# Fitting a minibinder to a Breoghania receiver domain

The surface this binder covers is made of an exposed strand, the helices that flank it and a few nearby loops, where hydrophobic side chains lie among charged ones. It belongs to a response regulator receiver domain-containing protein from Breoghania, and the sequence shown may be just one domain of that protein.

Target sequence: MLPKSREAMYQNRVMVVDDDEDDIYLMKKALARLQESARVNLDLTFVLSGSDALGEIDRGLQDNTLPDKIFLDLNMPGVNGLDVLHHCMVQEILDKVDVVVITTASDPDTRRAALASGARSVCVKPNSLQEMSELISRLLDVN

The binder has 80 residues. Its first strand lies alongside the target's strand, while its first helix, its third strand and a loop meet the surrounding surface.

Starting binder sequence: NYEWQLVMVSLDTPTGSFDGLSEEEKKEIRKAIEENLKKSEEEIKNVPLDDEPKFFEFKFEVGGRTFTLFVYWFPKPKKQ

Modelled complex:
């Protein structure tokens, strides 16, 4: 009796998109800490560019293996985070995929545009393990 | 020396997406988000700084649907 849904904690697929390897490393550590403390197993995918993220999303759409949640950095060269978010909106998958924007302190217009384009949340990117862990715990609703 | 920083804004939608909303309704949602973010900025000024995050919840209606905006403020060191 474990239906596949966005509320199904035991089967959560999480994709992280960020071109900064230090930020990816910080996110990896925070997610590992959460998996231990909450005793859950997440299906994690780490993507280092916006163009690779588009490819993974398109493959997931074709194969019916879309992530449940995407943690998305906006500031990436080439295909940026707003481009990825826009792709999700055009593909009409935002009812199945929660996009959480995690970015450095952005201007208010960028934050409002992301929410209006269907991002579930827009968060200021933490720069410490403690802050990242607290943020992830709230965003994944695992206590 | 600390200040309140807005660190997270979340929008809870009735269906998980904006599918089926007109462009005018999407503009109305953006306006409601702006108005409630400004309201939270005014309200946080009256909250004494401590080491606990503070959150606000704002509900609004567009096209007969109820949306909830969550706004989280964290006490953070001031930038130089």
């Amino acid at each position: 009796m474990l239906p596949k849904s966005r509320e199904a904690m035991y089967q959560n697929r999480v994709m992280v998109v960020d071109d900064d390897e230090d930020d990816i490393y910080l996110m990896k550590k925070a997610l590992a800490r959460l998996q231990e403390s909450a005793r859950v197993n997440l299906d994690l995918t780490f993507v280092l560019s916006g163009s690779d993220a588009l490819g993974e999303i398109d493959r997931g759409l074709q194969d019916n293996t879309l992530p449940d949640k995407i943690f998305l950095d906006l500031n990436m060269p080439g295909v940026n985070g707003l481009d990825v978010l826009h792709h999700c909106m055009v593909q009409e998958i935002l009812d199945k995929v929660d996009v959480v924007v995690i970015t450095t302190a952005s201007d208010p217009d960028t934050r409002r545009a992301a929410l209006a384009s269907g991002a579930r949340s827009v968060c200021v990117k933490p720069n410490s393990l403690q802050e990242m862990s607290e943020l992830i715990s709230r965003l994944l609703d695992v206590n | 020396n600390y200040e309140w920083q807005l660190v997270m804004v979340s929008l809870d939608t009735p269906t998980g997406s904006f599918d089926g909303l007109s462009e005018e309704e999407k503009k109305e949602i953006r306006k409601a988000i702006e108005e409630n973010l400004k309201k939270s900025e005014e309200e946080i000024k009256n909250v004494p700084l401590d080491d606990e995050p503070k959150f606000f919840e704002f509900k609004f209606e567009v096209g007969g649907r109820t949306f909830t905006l969550f706004v989280y403020w964290f006490p953070k060191p001031k930038k130089q």

All structures and binding effects described here are computed predictions, not experimental measurements. Each trial mutates the working design, meaning the best one so far, and is judged against it.

## The binder's helix and strands

What happens when R30E reverses a charge on the binder's first helix? The mutation is predicted to improve binding, and it enters the working design. R30 only grazes the target's A116, whereas E30 rests against it. The same target helix carries R111 and R112, so a plausible reading is that this positive neighborhood suits a glutamate better than another arginine.

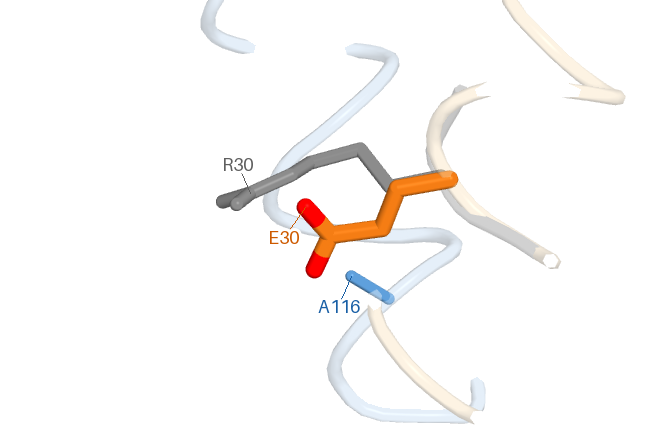
R30E beside the target's A116, with the old side chain in gray, the new one in orange and the target residue in blue. The close-ups each come from a single predicted structure, whose polar contacts are dashed; a bond that most other predictions lack is treated as absent in the text.

Does it matter if Y72F removes a hydroxyl from the binder's third strand? Predicted binding is about the same, so the working design keeps Y72. Either ring lies against the target's R138, which suggests that the hydroxyl adds little. Elsewhere, binder D12 and F70 meet the target's P3, while binder L6 eases away from the target's R111.

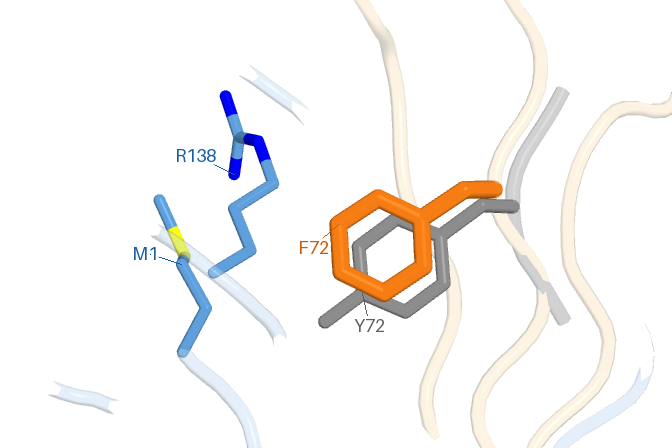
Y72F shown with the target's M1 and R138.

How does the first strand respond to S10L, which trades a small polar side chain for a larger hydrophobic one? Predicted binding is much weaker, and serine stays. S10 both touches the target's S121 and hydrogen-bonds to it, but leucine offers only the touch. The missing bond, perhaps along with the added bulk, is the likely cost. New contacts from binder L11, F18 and I29 to the target's L115, G118 and A116, respectively, do not make up for it.

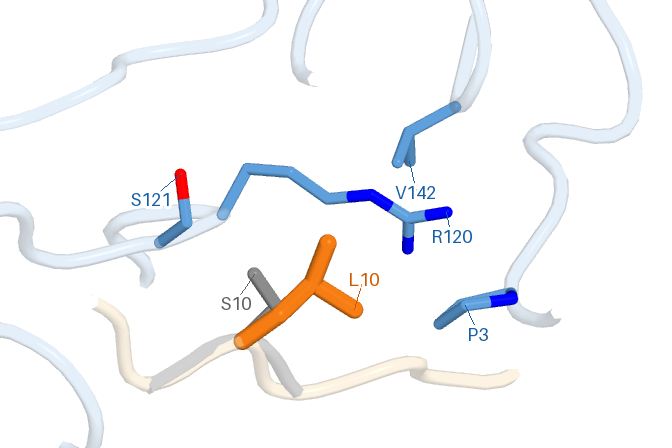
S10L among the target's P3, R120, S121 and V142.

What about D12Y, an aromatic ring in place of an acid farther along that strand? This is computed to be favorable, and Y12 is carried forward. D12 forms a salt bridge with the target's R120, and tyrosine packs against that arginine instead. Binder L11, F18 and I29 also settle onto the target's L115, G118 and A116, although binder L6 loses its packing with the target's R111. An exposed salt bridge competes with water and is often worth little, so a ring that covers the long arginine side chain may offer more.

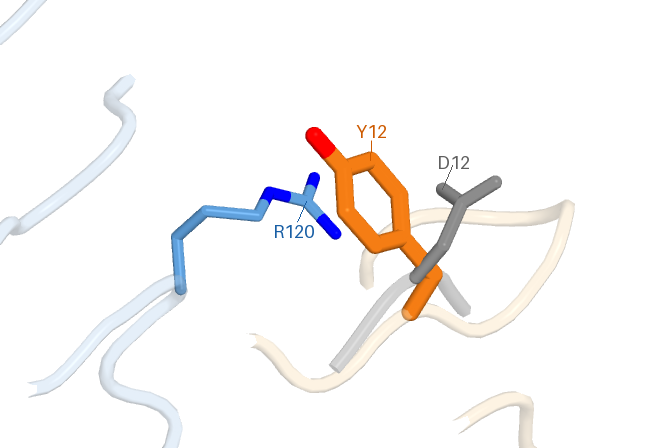
D12Y next to the target's R120.

## The loop after the first strand and the wider contact face

What follows when G16Y puts a tyrosine into the loop after the first strand? The variant is far less likely to bind, by the model, and is set aside. G16 sits at the fringe of the target's L94, D95 and R120. With Y16 the binder docks differently, laying the ring against the target's L54, V79 and D83 and hydrogen-bonding to the backbone of D83. These contacts belong to another binding arrangement, so they cannot be read as additions to the existing one.

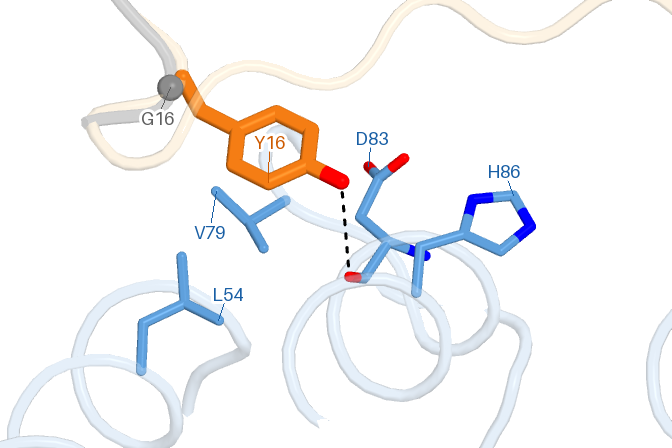
G16Y on superimposed binders, with the target's L54, V79, D83 and H86.

How do L6D and M8V on the first strand fare together with F18N in the loop? The combination is expected to hurt badly, and none of it is kept. D6 loses leucine's faint contact with the target's R111 and V124. The shorter V8 still meets the target's C123 but no longer reaches L139, and N18 gives up the ring's contacts with the target's A116 and G118. Neighbors loosen too: the backbone hydrogen bond from binder V7 to target V124 disappears, as does some packing by binder V9 and S10. Lost hydrophobic surface is a reasonable explanation, but no single mutation can be blamed.

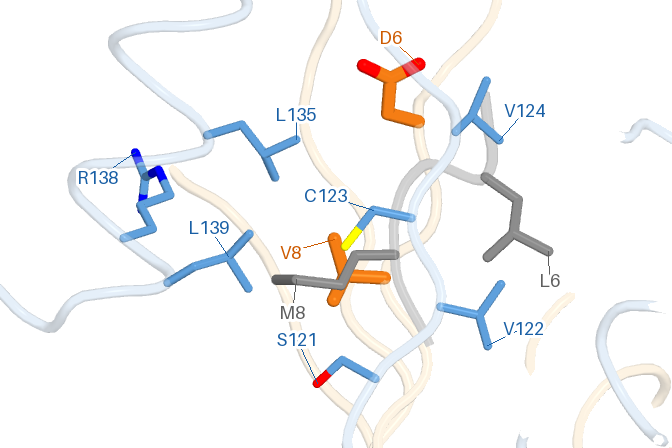
M8V and L6D with target residues including C123, V124, L135 and L139.

What is the effect of I33K on the first helix, combined with Y72F and K76R on the third strand? It is computed to be strongly unfavorable, leaving the working design as it is. Beforehand, I33 nestles against the target's R112 and L115, K76 forms a salt bridge with the target's E131, and Y72 has no lasting contact. Afterward, the binder cannot be placed reliably. I33K is a natural suspect, since it puts a positive charge beside a leucine and an arginine, but this trial does not isolate it.

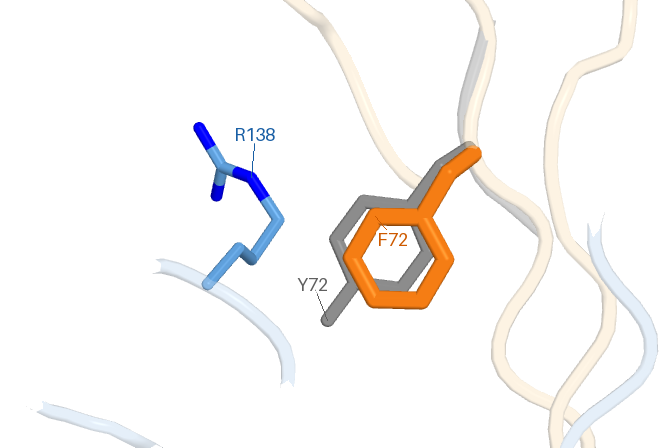
Y72F on superimposed binders, with the target's R138.

## The binder's sheet and adjoining loop

Back on the first strand, what does the polar amide of S10N do? Predicted binding hardly changes, and S10 remains. Asparagine keeps a hydrogen bond to the target's S121, though without serine's packing, and binder D19 comes near the target's like-charged D95. Set beside the leucine result, this suggests that hydrogen bonding is what counts at position 10.

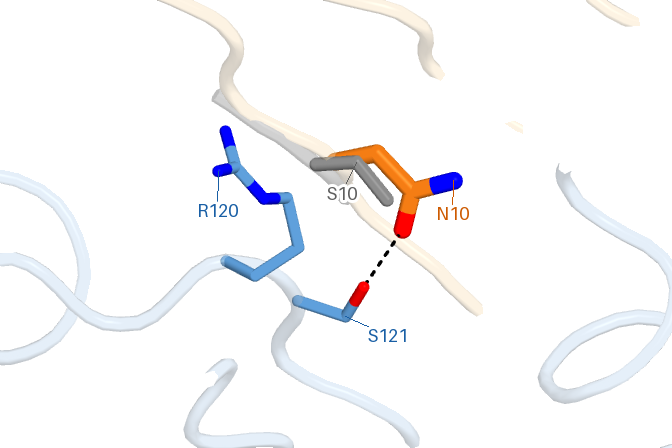
S10N alongside the target's R120 and S121.

And if M8F exchanges a flexible hydrophobic side chain on this strand for an aromatic one? The mutation is predicted to impair binding severely, so methionine is retained. M8 fits against the target's C123 and L139, while the F8 variant yields no trustworthy complex. Methionine can bend to follow an uneven surface, and a broad, rigid ring may not fit the same space.

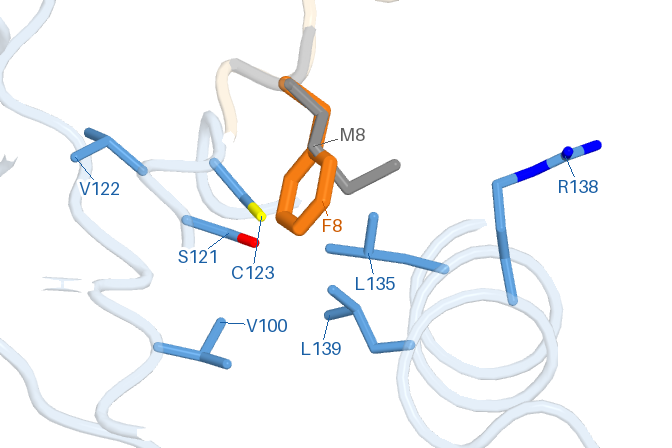
M8F on superimposed binders, with target residues including V100, C123, L135 and L139.

On the third strand, what comes of F74I, which replaces a ring with a branched chain? The effect is computed to be roughly neutral, and the working design keeps F74. The ring only brushes the target's E134 and R138, and isoleucine makes no persistent contact, so there is probably little to lose. Binder D19 again approaches the target's D95.

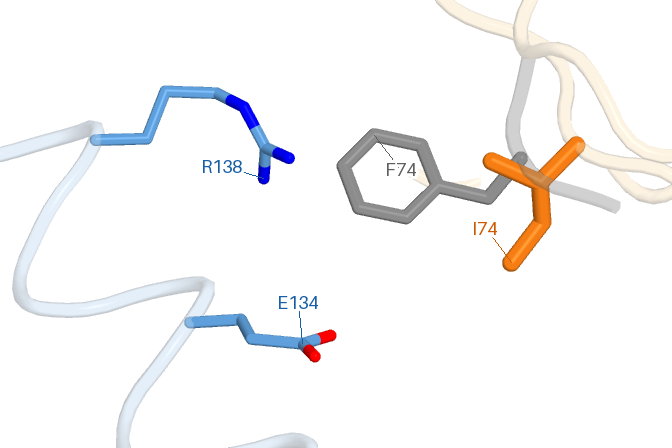
F74I with the target's E134 and R138.

How does the loop take G16F, a ring without tyrosine's hydroxyl? Predicted binding is weaker, and glycine stays. The binder again changes its placement, and position 16 leaves the edge of the target's L94, D95 and R120 for L54, V79 and D83. Since both rings do this, the original arrangement may depend on glycine's small size or its unusual backbone freedom.

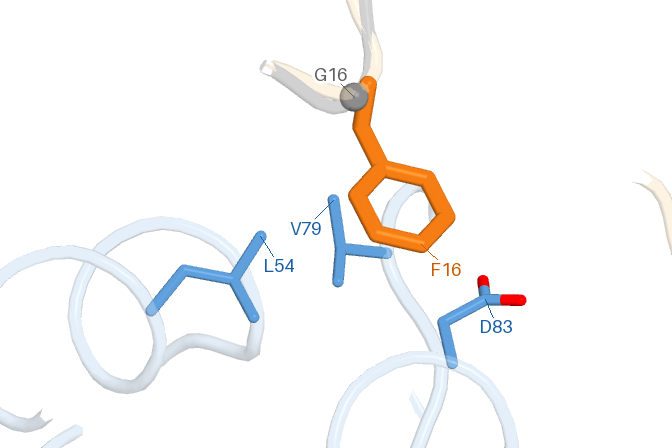
G16F on superimposed binders, with the target's L54, V79 and D83.

What does L6P do near the beginning of the first strand? It makes the design much less likely to bind, by the model, and is dropped. Leucine only skims the target's R111 and V124, and proline still skims V124, so the contacts do not explain the result. Proline lacks a backbone NH and fits poorly in most strands, so it may disturb the binder's own sheet.

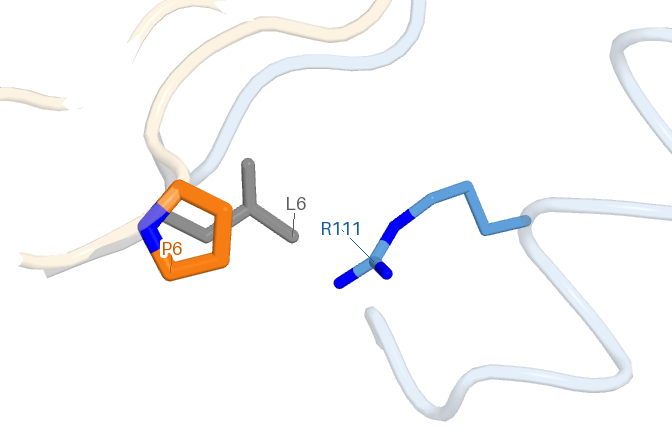
L6P shown with the target's R111.

Does L11I, which merely moves a side-chain branch on the first strand, make a difference? It is expected to hurt a great deal, and L11 is kept. Leucine lies against the target's L115 while its backbone hydrogen-bonds with the target's R120. The isoleucine variant sits differently, with I11 just grazing the target's D83. Branching next to the backbone may spoil a close fit, even though size and hydrophobicity hardly change.

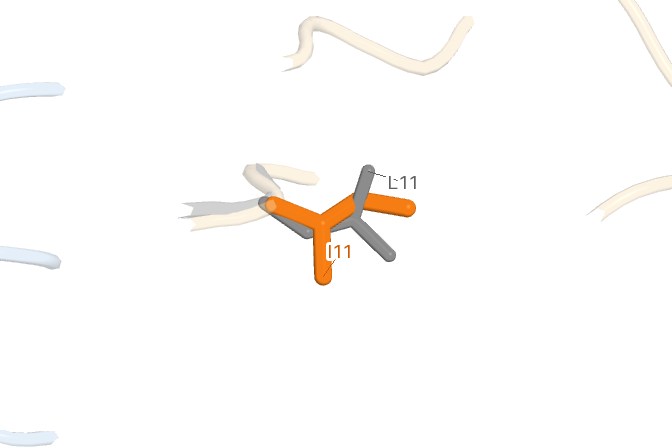
L11I in a close-up of the superimposed binders.

## The flanks of the interface

What if F18T in the loop, I33D on the first helix and K76Y on the third strand arrive together? Predicted binding is far weaker, and all three are discarded. The model finds no dependable placement for this variant. The mutations remove the ring that covers the target's A116 and G118, the hydrophobic partner of its R112 and L115, and the charge that pairs with its E131. Any of these losses could contribute.

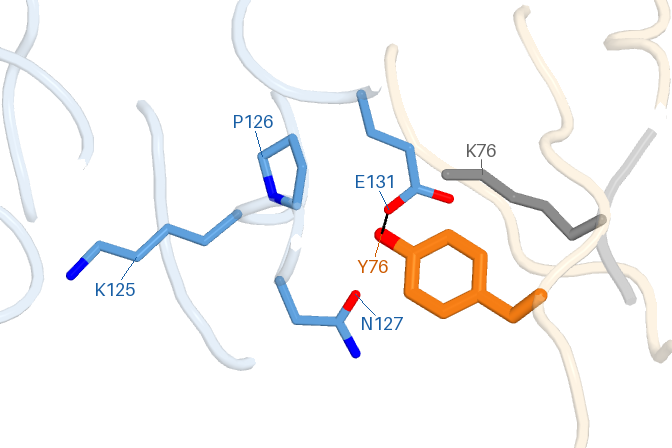
K76Y with the target's K125, P126, N127 and E131.

How does D19G in the loop combine with Y72F and K76R on the third strand? The set is predicted to improve binding, and all three join the working design. G19 makes no lasting target contact, but it removes an acid that lay near the target's acidic E92. F72 meets the target's L2, where Y72 had no steady partner. R76 keeps the salt bridge to the target's E131, packs against that residue and also bridges to E134.

Less repulsion and better charge pairing are plausible causes, though the credit cannot be divided. Because Y72F and K76R also accompanied I33K, suspicion for that earlier loss now falls more heavily on the lysine at position 33.

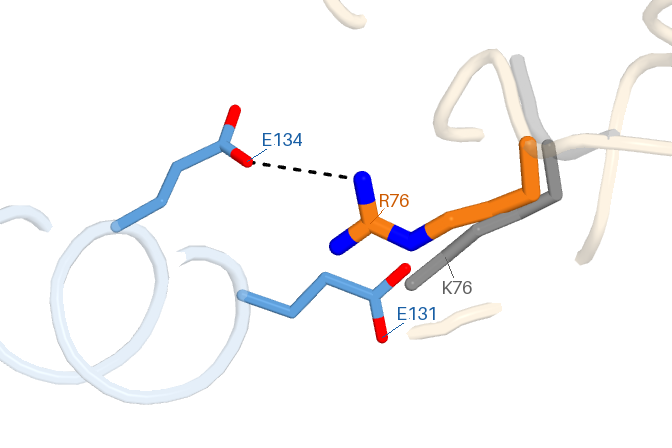
K76R with the target's E131 and E134.

## The paired strands and their surroundings

What results from V9A and Y12F on the first strand, along with G19D in the loop? The trio is computed to be unfavorable and is not adopted. A9 preserves the backbone hydrogen bond to the target's V122 but loses valine's packing against R111 and L115. F12 stays on the target's R120 without the contacts that Y12 now makes with its L2 and P3. D19 returns a negative charge to the vicinity of the target's E92. Thinner packing and renewed repulsion may both play a part.

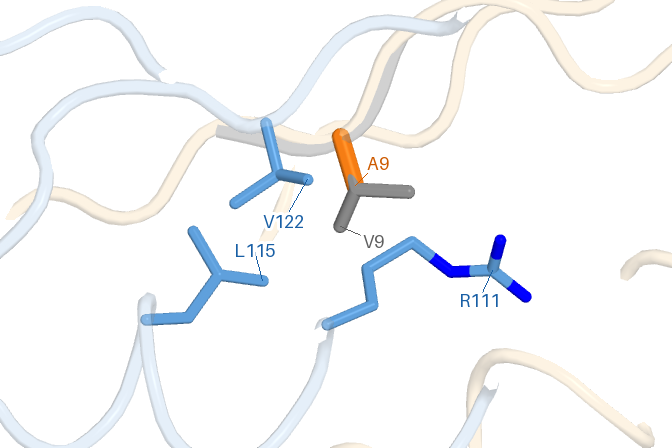
V9A among the target's R111, L115 and V122.

Where do L6G and L11F on the first strand, plus R76M on the third, leave the design? It is far less likely to bind, by the model, so the working design stands. With no reliable complex, only the old contacts offer clues. L6 lightly touches the target's R111 and V124, L11 fits against its L115, and R76 pairs with its E131 and E134. Glycine could loosen the strand, phenylalanine could crowd the leucine's site, and methionine cannot form salt bridges, but these effects are not separated here.

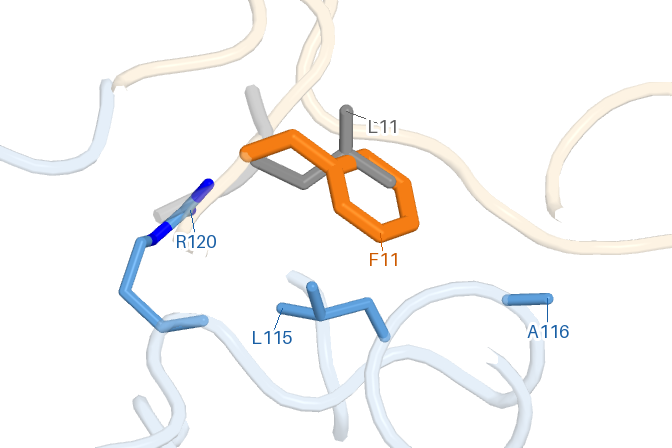
L11F on superimposed binders, with the target's L115, A116 and R120.

What happens with L11P alone, where the binder's strand pairs with the target's? It is predicted to impair binding sharply, and leucine stays. Proline still touches the target's L115 and keeps a hydrogen bond from its backbone to the target's R120, but the backbone-to-backbone bond with R120 is gone, as expected without an NH. Binder V9, K26 and I29 also lose contact with the target's L115, M89 and A116, respectively. Fresh contacts from binder V7, S10 and E34 do not compensate, which suggests that intact strand pairing matters more.

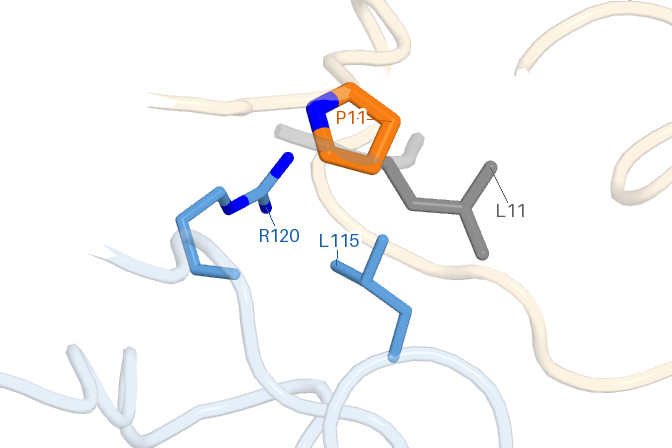
L11P beside the target's L115 and R120.

And what does Y12F do on the first strand by itself? Predicted binding is essentially unchanged, so Y12 remains. Phenylalanine keeps the contacts with the target's P3 and R120 and loses the one with L2, while binder E52 gains a salt bridge to the target's R138. The ring appears to matter more than its hydroxyl. This also points toward V9A, G19D or both as the source of the loss when they accompanied Y12F.

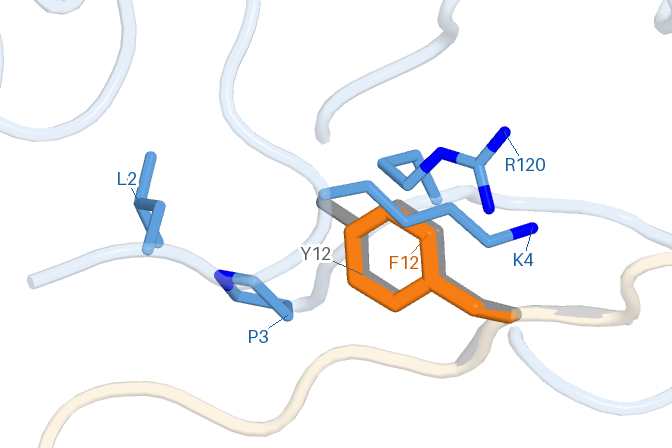
Y12F with the target's L2, P3, K4 and R120.

## The whole interface

The best design overall carries R30E, D12Y, D19G, Y72F and K76R. Its predicted binding is much stronger than that of the starting binder, and its interface is modelled with confidence.

Final binder sequence: NYEWQLVMVSLYTPTGSFGGLSEEEKKEIEKAIEENLKKSEEEIKNVPLDDEPKFFEFKFEVGGRTFTLFVFWFPRPKKQ

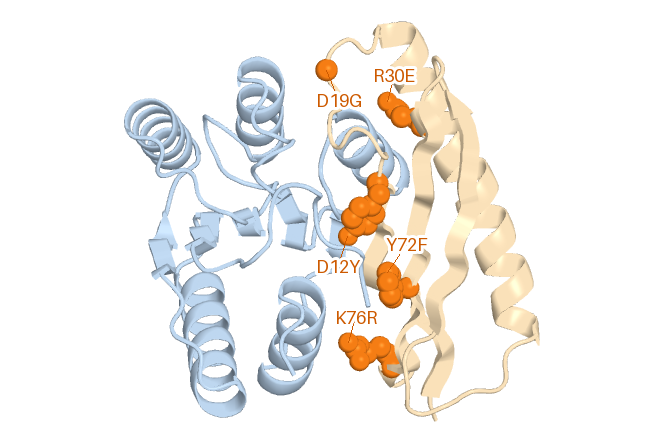
The whole final complex, with the target in pale blue, the binder in pale orange and the side chains that differ from the start as orange spheres.

The predictions favor a binder built around an intact strand, with its V7, V9 and L11 backbones paired to the target's V124, V122 and R120. Along that strand they favor flexible methionine at 8 against the target's C123 and L139, valine at 9 and leucine at 11 against its L115, a small hydrogen-bonding side chain at 10 for its S121, and an aromatic ring at 12 on its R120.

Around the strand, they favor glutamate at binder position 30, facing the target's arginine-bearing helix. With less certainty, because the evidence comes from combined mutations, they favor hydrophobic residues at binder positions 18 and 33, no acid at 19, and arginine at 76 to meet the target's E131 and E134. Binder positions 72 and 74 tolerate the substitutions tried. The changes to avoid in the binder, by the model, are proline in the first strand, aromatic rings at 8 or 16, leucine at 10 and even a modest reshaping of the leucine at 11.